The target was a putative zinc ribbon domain protein, possibly one domain of it. Its site joined an acidic N-terminal loop region to a largely helical surface bearing aromatic and aliphatic side chains.

Target sequence: MDEMDDLPVCQSCGMPLEDDEMKGTNKDGSRSDDYCFYCFADGAFTRKMTLEEMIQSNIRFLDEWIRSTGIEMTEEEAIEQLREYLPTLKRWKS

The binder was a nanobody (VHH) that began as: QVQLQESGGGLVQAGGSLRLSCAASGTLSAYVAMGWYRQAPGKERELVAGITSSGSTKYADSVKSRFTISRDNAKNTVYLQMNSLKPEDTAVYYCAARLKKFPHIVYWGQGTQVTVSS

Predicted structure:
Amino acid sequence: MDEMDDLPVCQSCGMPLEDDEMKGTNKDGSRSDDYCFYCFADGAFTRKMTLEEMIQSNIRFLDEWIRSTGIEMTEEEAIEQLREYLPTLKRWKS
Amino acid sequence: QVQLQESGGGLVQAGGSLRLSCAASGTLSAYVAMGWYRQAPGKERELVAGITSSGSTKYADSVKSRFTISRDNAKNTVYLQMNSLKPEDTAVYYCAARLKKFPHIVYWGQGTQVTVSS
């Protein structure tokens, strides 16, 4: 499991980067391999924010995710998982 | 919550076959990877077979050519076809899955016993 997937994810918000149109842009206009278009444009993060603010940003879309996937999850459960997950991403590593 | 329900285990003679099923909550497109682990008494849980959302598969060397993992997206179910079973395949088999949204977590089913007698 942990050795077999290769789905790239945004190293800021965790969004899957399943195709090039989800990727952000570097300063030269090329697509970012690390970040999505919400988080990264023109070679820079689009918003200055804390880890906690990123968690809350993710939570705002939880209901939509539940509807689209059919997978139930409470806000409390999702926050707990994001607090474990997001610090493993490049943006939030110290 | 992610829910994974295994079925299809049981007692079988060596050389026989079994097909395990794992029904997953929600749509299979929500999962980056799904698969099967097994744990024999006194041993650590080991990967048996996995399948990614893109369809790539991986097998433990000990089951390669004998076991086949597959999925049916319409039924939200992943299968493990186990052929040419051996006594050393005796274990509890667990369905496991990782979501695309929270890929650091492995979710587990309750397990189904497979017993291969000689």

All structures and binding effects described here were computed, and none was tested by experiment. Numbering is sequential along each chain and follows no antibody scheme.

In the starting model, CDR1 lay against target Thr69 and Ile71, CDR2 met the target's N-terminal stretch, and CDR3 reached from that stretch to the helices around target Trp65 and Tyr85. Each trial made substitutions in the best design so far, called the parent, and was compared with it.

## Trial 1: Ser54 to Arg, Lys100 to Arg

Ser54 in CDR2 had no stable partner, while Lys100 in CDR3 touched target Leu7 and formed a salt bridge with target Glu18. Predicted affinity improved when both became arginine.

Arg54 formed salt bridges with target Glu18 and Asp19. Arg100 kept the Glu18 bridge and lay against target Pro16, and binder Val32 moved from target Leu7 to Pro16 and Glu18. Added positive charge beside an acidic loop probably helped, though neither substitution was tested alone. This design became the parent.

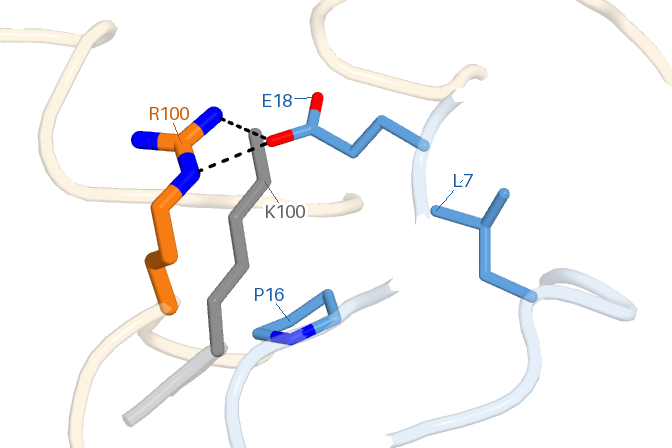
Lys100 to Arg, with the old side chain in gray, the new one in orange, and target Leu7, Pro16 and Glu18 in blue. The close-ups each come from a single predicted structure, whose polar contacts are dashed; a bond that most other predictions lack is treated as absent in the text.

## Trial 2: Arg54 to His, Arg100 to Ile

Both arginines paired with target Glu18, and Arg54 also with target Asp19. With histidine and isoleucine in their places, computed affinity worsened greatly.

The variant could not be placed reliably on the target. Isoleucine is uncharged and histidine mostly so, making lost attraction to the acidic loop a likely cause. The parent was kept.

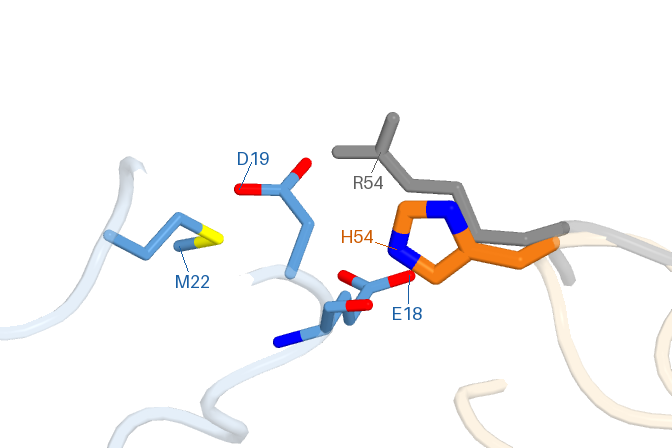
Arg54 to His, laid onto the parent's pose, with target Glu18, Asp19 and Met22.

## Trial 3: Val32 to Arg, Phe102 to Tyr

Val32 in CDR1 touched target Pro16 and Glu18, and Phe102 in CDR3 sat among target Met73, Ala78, Gln81 and Leu82. Given these substitutions, the binder was expected to bind far worse.

The pose shifted. Arg32 bridged to target Asp5, Tyr102 lay against target Trp65 and Thr69, and CDR1 lost contacts with target Thr69 and Ile71. The mostly nonpolar pocket may have disfavored a hydroxyl, or the arginine may have pulled the binder aside. Neither was kept.

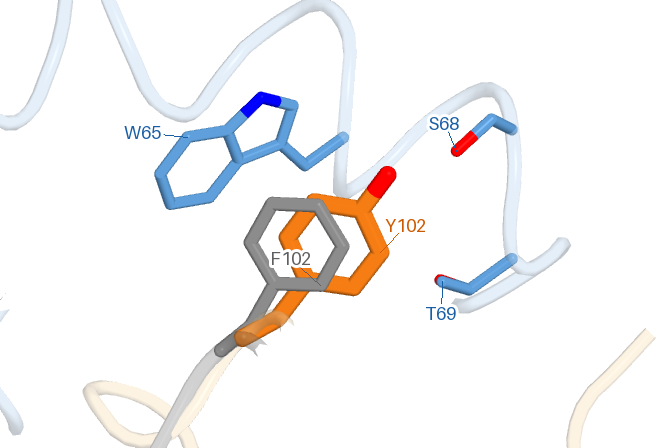
Phe102 to Tyr, with the parent laid onto the new pose, beside target Trp65, Ser68 and Thr69.

## Trial 4: Arg54 to Ile, Lys58 to Asn

In CDR2, Arg54 paired with target Glu18 and Asp19, while Lys58 engaged target Asp6, Met4 and the Glu3 backbone. The variant was predicted to underperform the parent.

Ile54 still touched target Glu18, but Asn58 only grazed target Glu3 and Met4. Both positions lost their salt bridges, which probably explained the decline. The parent stayed.

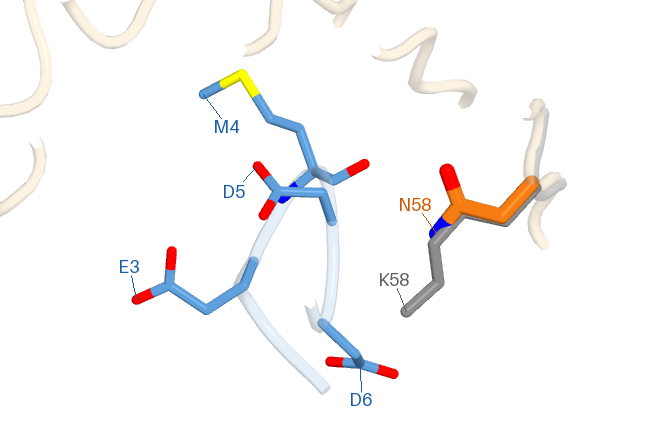
Lys58 to Asn, with target Glu3, Met4, Asp5 and Asp6.

## Trial 5: Gly50 to Lys, Ala97 to Trp

Gly50 in CDR2 and Ala97 in CDR3 each just brushed target Met4. Modeled affinity after these substitutions was reduced.

Lys50 gained a salt bridge to target Asp6, but Trp97 found no lasting partner. Despite some gains elsewhere, framework Tyr37 and Leu47 lost contacts around target Met1 and Asp2, suggesting that added bulk disturbed the target's N-terminus. The variant was dropped.

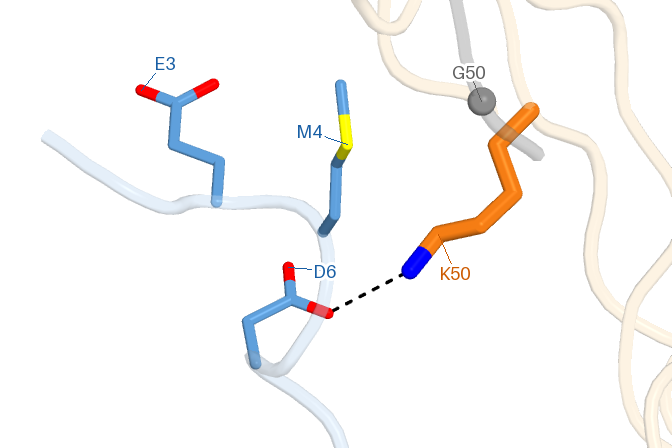
Gly50 to Lys, with target Glu3, Met4 and Asp6.

## Trial 6: Thr27 to Gln, Val106 to Leu

Thr27 in CDR1 rested on target Thr69, their backbones hydrogen bonded, and Val106 in CDR3 touched target Met4. With both replaced, predicted affinity worsened sharply.

Gln27 only skimmed target Ser68 and Thr69. Leu106 still reached target Met4, but binder Arg98 no longer did, and binder Phe102 lost target Gln81. The missing backbone bond and a perturbed CDR3 may both have contributed. The parent was retained.

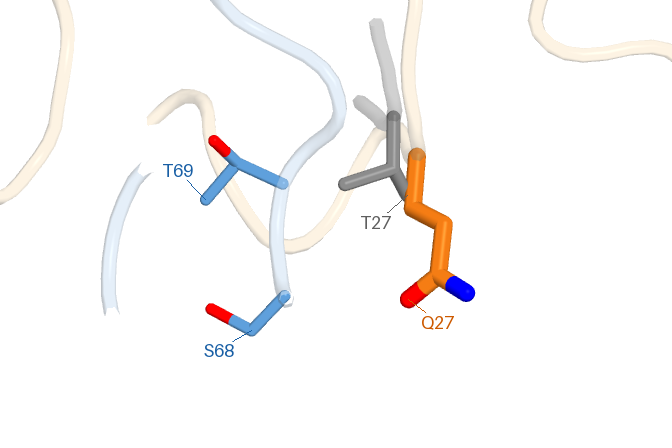
Thr27 to Gln, with target Ser68 and Thr69.

## Trial 7: His104 to Trp, Ile105 to His

In CDR3, His104 hydrogen bonded to target Gln81 and lay against target Tyr85, while Ile105 also touched Gln81. With this pair, the binder was expected to bind much more weakly.

No dependable pose emerged. Tryptophan may have been too large to preserve the histidine's hydrogen bond, but no contacts could confirm this. Neither substitution was carried forward.

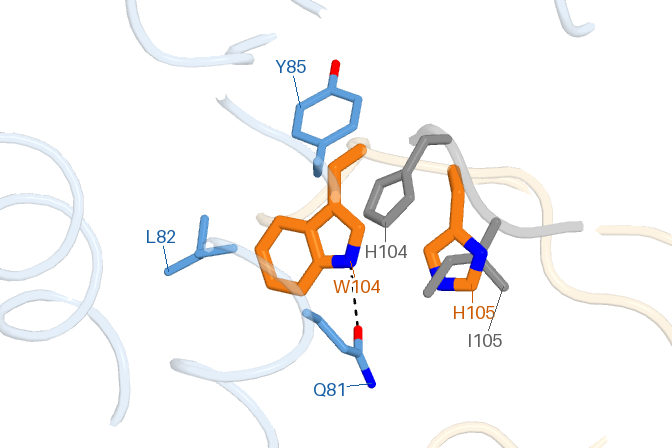
His104 to Trp and Ile105 to His, with target Gln81, Leu82 and Tyr85.

## Trial 8: Tyr31 to Leu, Val32 to Tyr

These CDR1 neighbors faced different patches, Tyr31 touching target Ile71 and Val32 touching target Pro16 and Glu18. The variant fell far below the parent in predicted binding.

Its placement was uncertain, and it was discarded. A tyrosine at position 32 might have crowded the acidic loop, which would fit the earlier result with a large arginine there.

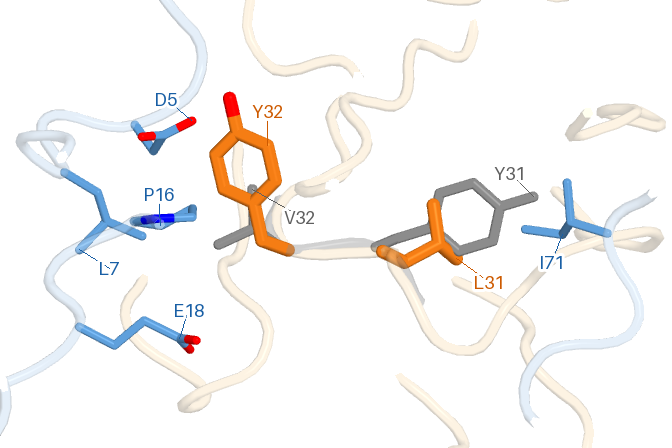
Tyr31 to Leu and Val32 to Tyr, laid onto the parent's pose, with target Asp5, Leu7, Pro16, Glu18 and Ile71.

## Trial 9: Arg98 to Met, Lys101 to Glu

In CDR3, Arg98 touched target Met4 and bridged to target Asp5, and Lys101 lay along target Trp65. Computed affinity after the substitutions was greatly reduced.

The model settled on no clear arrangement. Removing two positive charges and adding a negative one probably suited this acidic target poorly. The parent stayed.

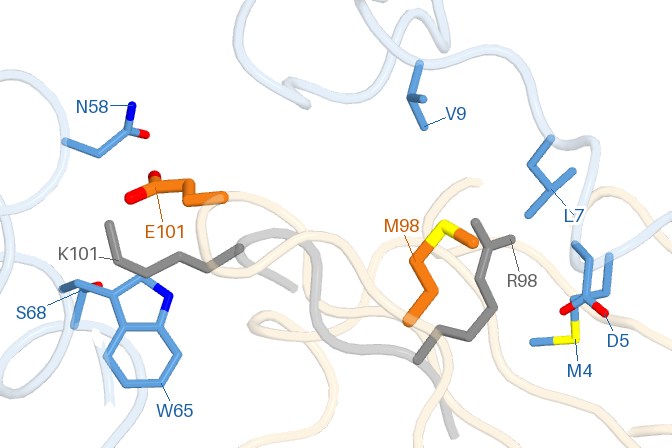
Arg98 to Met and Lys101 to Glu, with target residues including Met4, Asp5 and Trp65.

## Trial 10: Ala30 to Trp, Ile51 to His

Ala30 in CDR1 sat against target Thr69, and Ile51 in CDR2 scarcely reached target Met4. With both changed, modeled affinity worsened greatly.

There was no trustworthy pose to explain why. Tryptophan may not have fitted the alanine's space, or histidine may have upset the nanobody's own packing. Both were dropped.

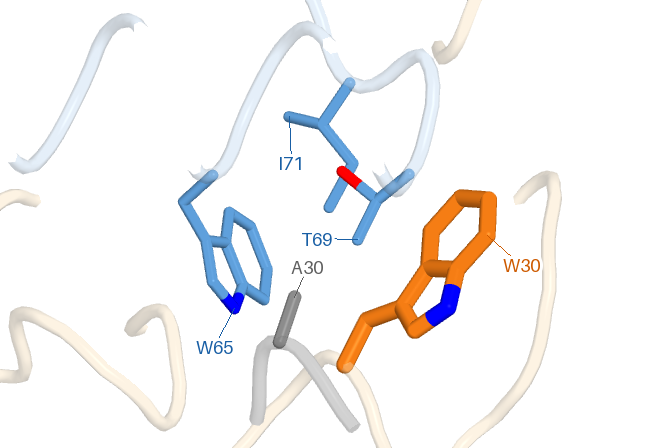
Ala30 to Trp, with target Trp65, Thr69 and Ile71.

## Trial 11: Gly50 to Tyr, Arg100 to Gly

Binder Gly50 lay at the edge of target Met4, while Arg100 touched target Pro16 and paired with target Glu18. Given these substitutions, the binder was predicted to bind far worse.

Its position could not be established. Glycine cannot form the salt bridge, and tyrosine may have crowded the target's N-terminus, so either could have been responsible. The parent was kept.

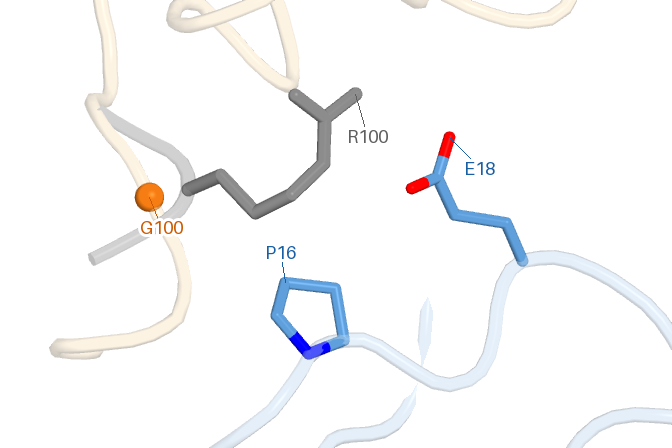
Arg100 to Gly, laid onto the parent's pose, with target Pro16 and Glu18.

## Trial 12: Arg98 to Asn, Phe102 to Thr

Binder Arg98 engaged target Met4 and Asp5, and Phe102 occupied the pocket around target Met73 and Leu82. In the prediction, the variant underperformed the parent by a wide margin.

No reliable complex resulted, and the variant was set aside. The shorter, polar replacements probably sacrificed both a salt bridge and hydrophobic burial.

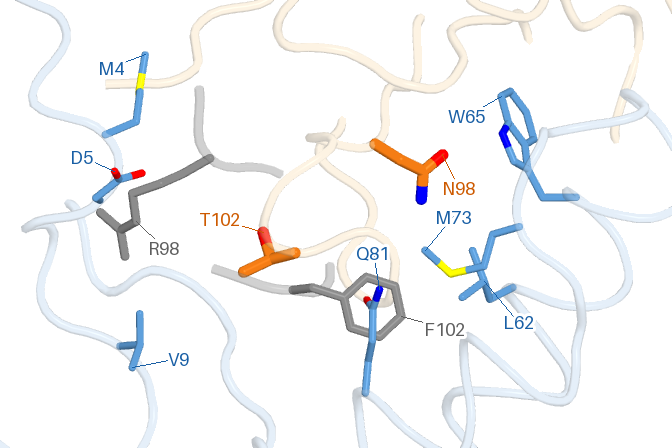
Arg98 to Asn and Phe102 to Thr, with target residues including Met4, Asp5, Met73 and Gln81.

## Trial 13: Ser53 to Glu, Lys101 to His

Ser53 in CDR2 hydrogen bonded to target Glu18, and binder Lys101 touched target Trp65. Expected affinity after this pair was much reduced.

The binding mode was unresolved. Glu53 would have put a negative charge beside target Glu18, a plausible source of repulsion, though the histidine's share was unknown. The parent remained.

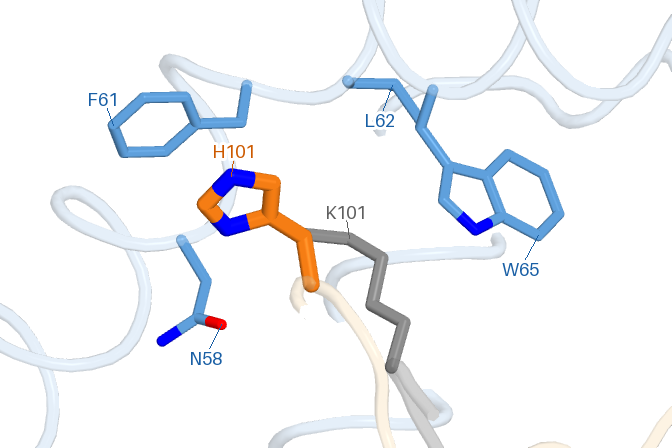
Lys101 to His, with target Asn58, Phe61, Leu62 and Trp65.

## Trial 14: Tyr31 to Arg, Ala97 to Asn

Binder Tyr31 leaned on target Ile71, and Ala97 made only glancing contact with target Met4. With both substituted, computed affinity worsened steeply.

The variant had no convincing placement and was dropped. Together with the earlier leucine, this hinted that position 31 favored an aromatic ring, although each result involved a second substitution.

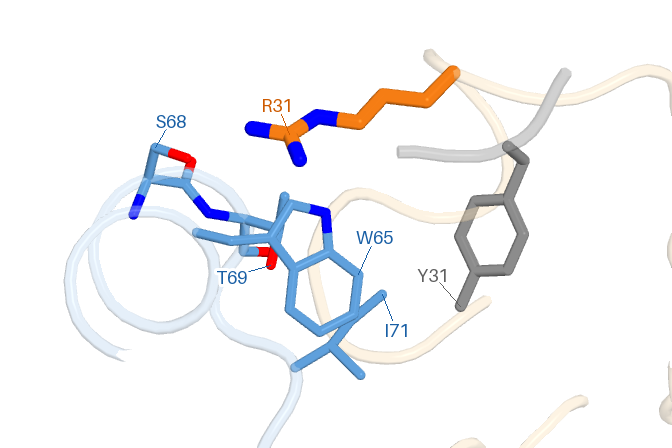
Tyr31 to Arg, laid onto the parent's pose, with target Trp65, Ser68, Thr69 and Ile71.

## Trial 15: Thr52 to Ile, Ala96 to Pro

Thr52 in CDR2 touched target Leu7, and Ala96 at the base of CDR3 grazed target Met4. So altered, the binder was expected to bind far less well.

Ile52 had no consistent partner, and Pro96 remained marginal. Binder Lys101 gained a bond to the target Asn58 backbone, but binder Leu47 and Val106 lost target Met4. Proline may have distorted the strand supporting that surface. The parent stayed.

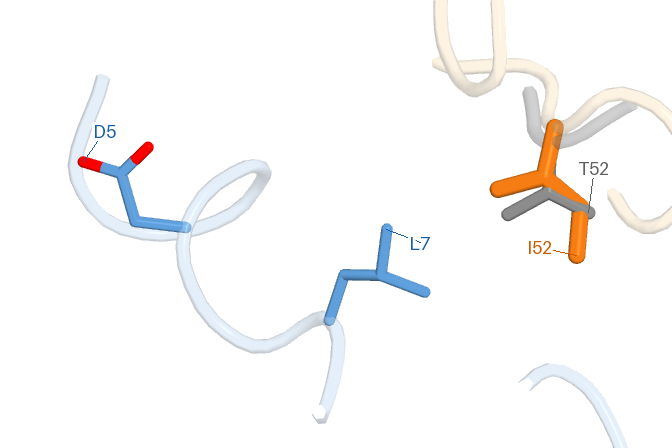
Thr52 to Ile, with target Asp5 and Leu7.

## Trial 16: Gly50 to Pro, Ile105 to Leu

Binder Gly50 lightly touched target Met4, and Ile105 rested on target Gln81. The variant was predicted to fall far short of the parent.

It gave no dependable pose and was not kept. Proline restricts the backbone and lacks an amide hydrogen, so it seemed a likelier cause than the conservative leucine.

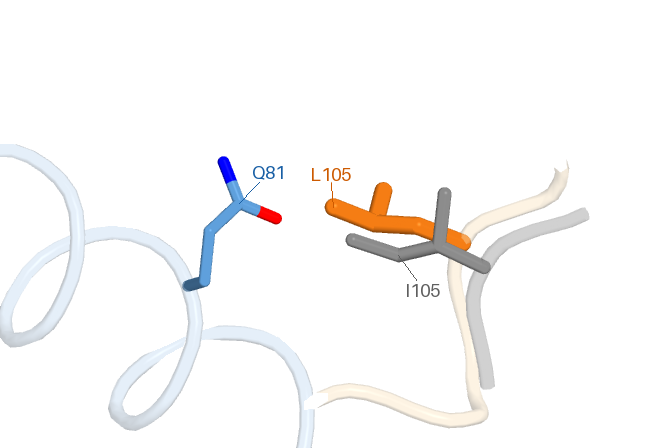
Ile105 to Leu, with target Gln81.

## Trial 17: Lys101 to Met, Ile105 to Leu

In CDR3, Lys101 touched target Trp65 and Ile105 touched target Gln81. Predicted affinity after these substitutions improved.

Met101 kept target Trp65 and added target Phe61 and Leu62. Leu105 stayed on target Gln81, and binder Ala30 gained target Ile71. A flexible, nonpolar methionine probably suited this hydrophobic helix face better than lysine, glutamate or histidine, though its effect was not isolated. The result also pointed to proline as the problem in the preceding trial. This design became the parent.

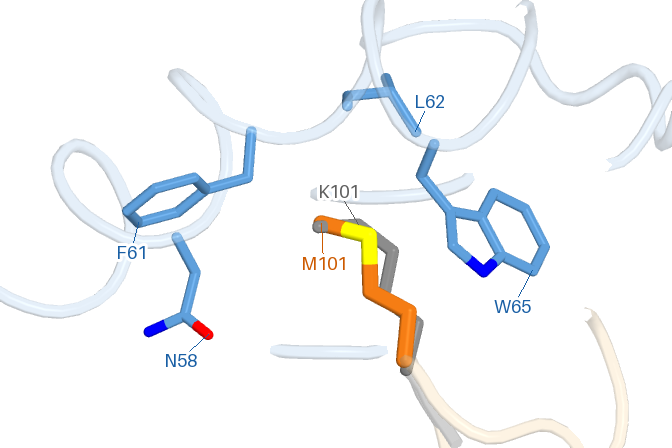
Lys101 to Met, with target Asn58, Phe61, Leu62 and Trp65.

## Trial 18: Ala30 to Gly, Phe102 to Leu

Binder Ala30 touched target Thr69 and Ile71, and Phe102 sat among target Met73, Ala78, Gln81 and Leu82. With both made smaller, computed affinity was roughly maintained.

Leu102 reached the same pocket residues, suggesting that a sizable nonpolar side chain sufficed without a ring. Gly30 made only faint contact, binder Arg54 lost its bridge to target Glu18, and binder Arg100 moved from target Pro16 to Met15. The parent was retained.

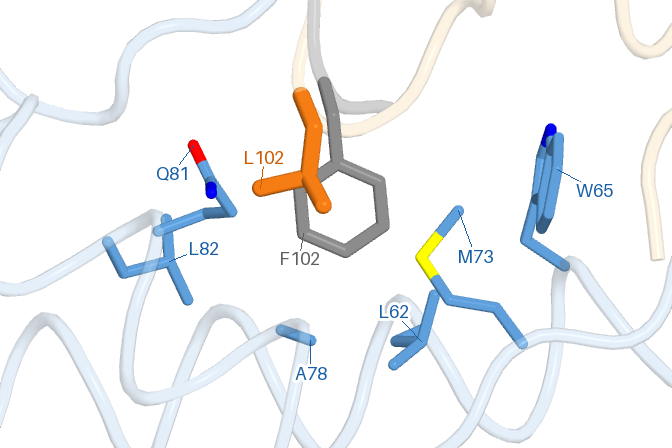
Phe102 to Leu, with target Leu62, Trp65, Met73, Ala78, Gln81 and Leu82.

## The resulting design

The best design came from trial 17 and carried Ser54 to Arg, Lys100 to Arg, Lys101 to Met and Ile105 to Leu. It was predicted to bind far better than the start, with moderate confidence in the modeled interface.

Final sequence: QVQLQESGGGLVQAGGSLRLSCAASGTLSAYVAMGWYRQAPGKERELVAGITSRGSTKYADSVKSRFTISRDNAKNTVYLQMNSLKPEDTAVYYCAARLRMFPHLVYWGQGTQVTVSS

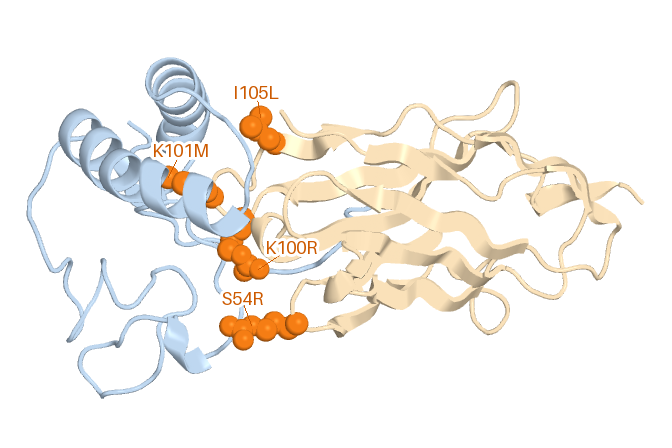
The final complex, with the target in pale blue, the binder in pale orange and side chains differing from the start as orange spheres.

## What the target wanted

Because substitutions came in pairs, preferences at single positions remained inferences. Toward the acidic loops, the predictions favored positive side chains: Arg54 and Arg100 at target Glu18, with Arg54 also reaching Asp19, Lys58 at target Asp6, and Arg98 at target Asp5. Neutral Ser53 added a hydrogen bond to target Glu18.

Toward the helices, they favored a largely nonpolar CDR3 tip, with methionine at 101 against target Phe61, Leu62 and Trp65, and phenylalanine or leucine at 102 in the pocket by target Met73 and Leu82. Binder His104 and Leu105 covered target Gln81. In CDR1, they favored keeping Thr27 against target Thr69, aromatic Tyr31, and small residues at 30 and 32.

The predictions disfavored removing salt bridges to the acidic loops, adding negative charge, and placing polar side chains at 102. They also argued against bulk or proline at binder positions 50, 96 and 97, near where the target's N-terminus lay across framework Tyr37 and Leu47.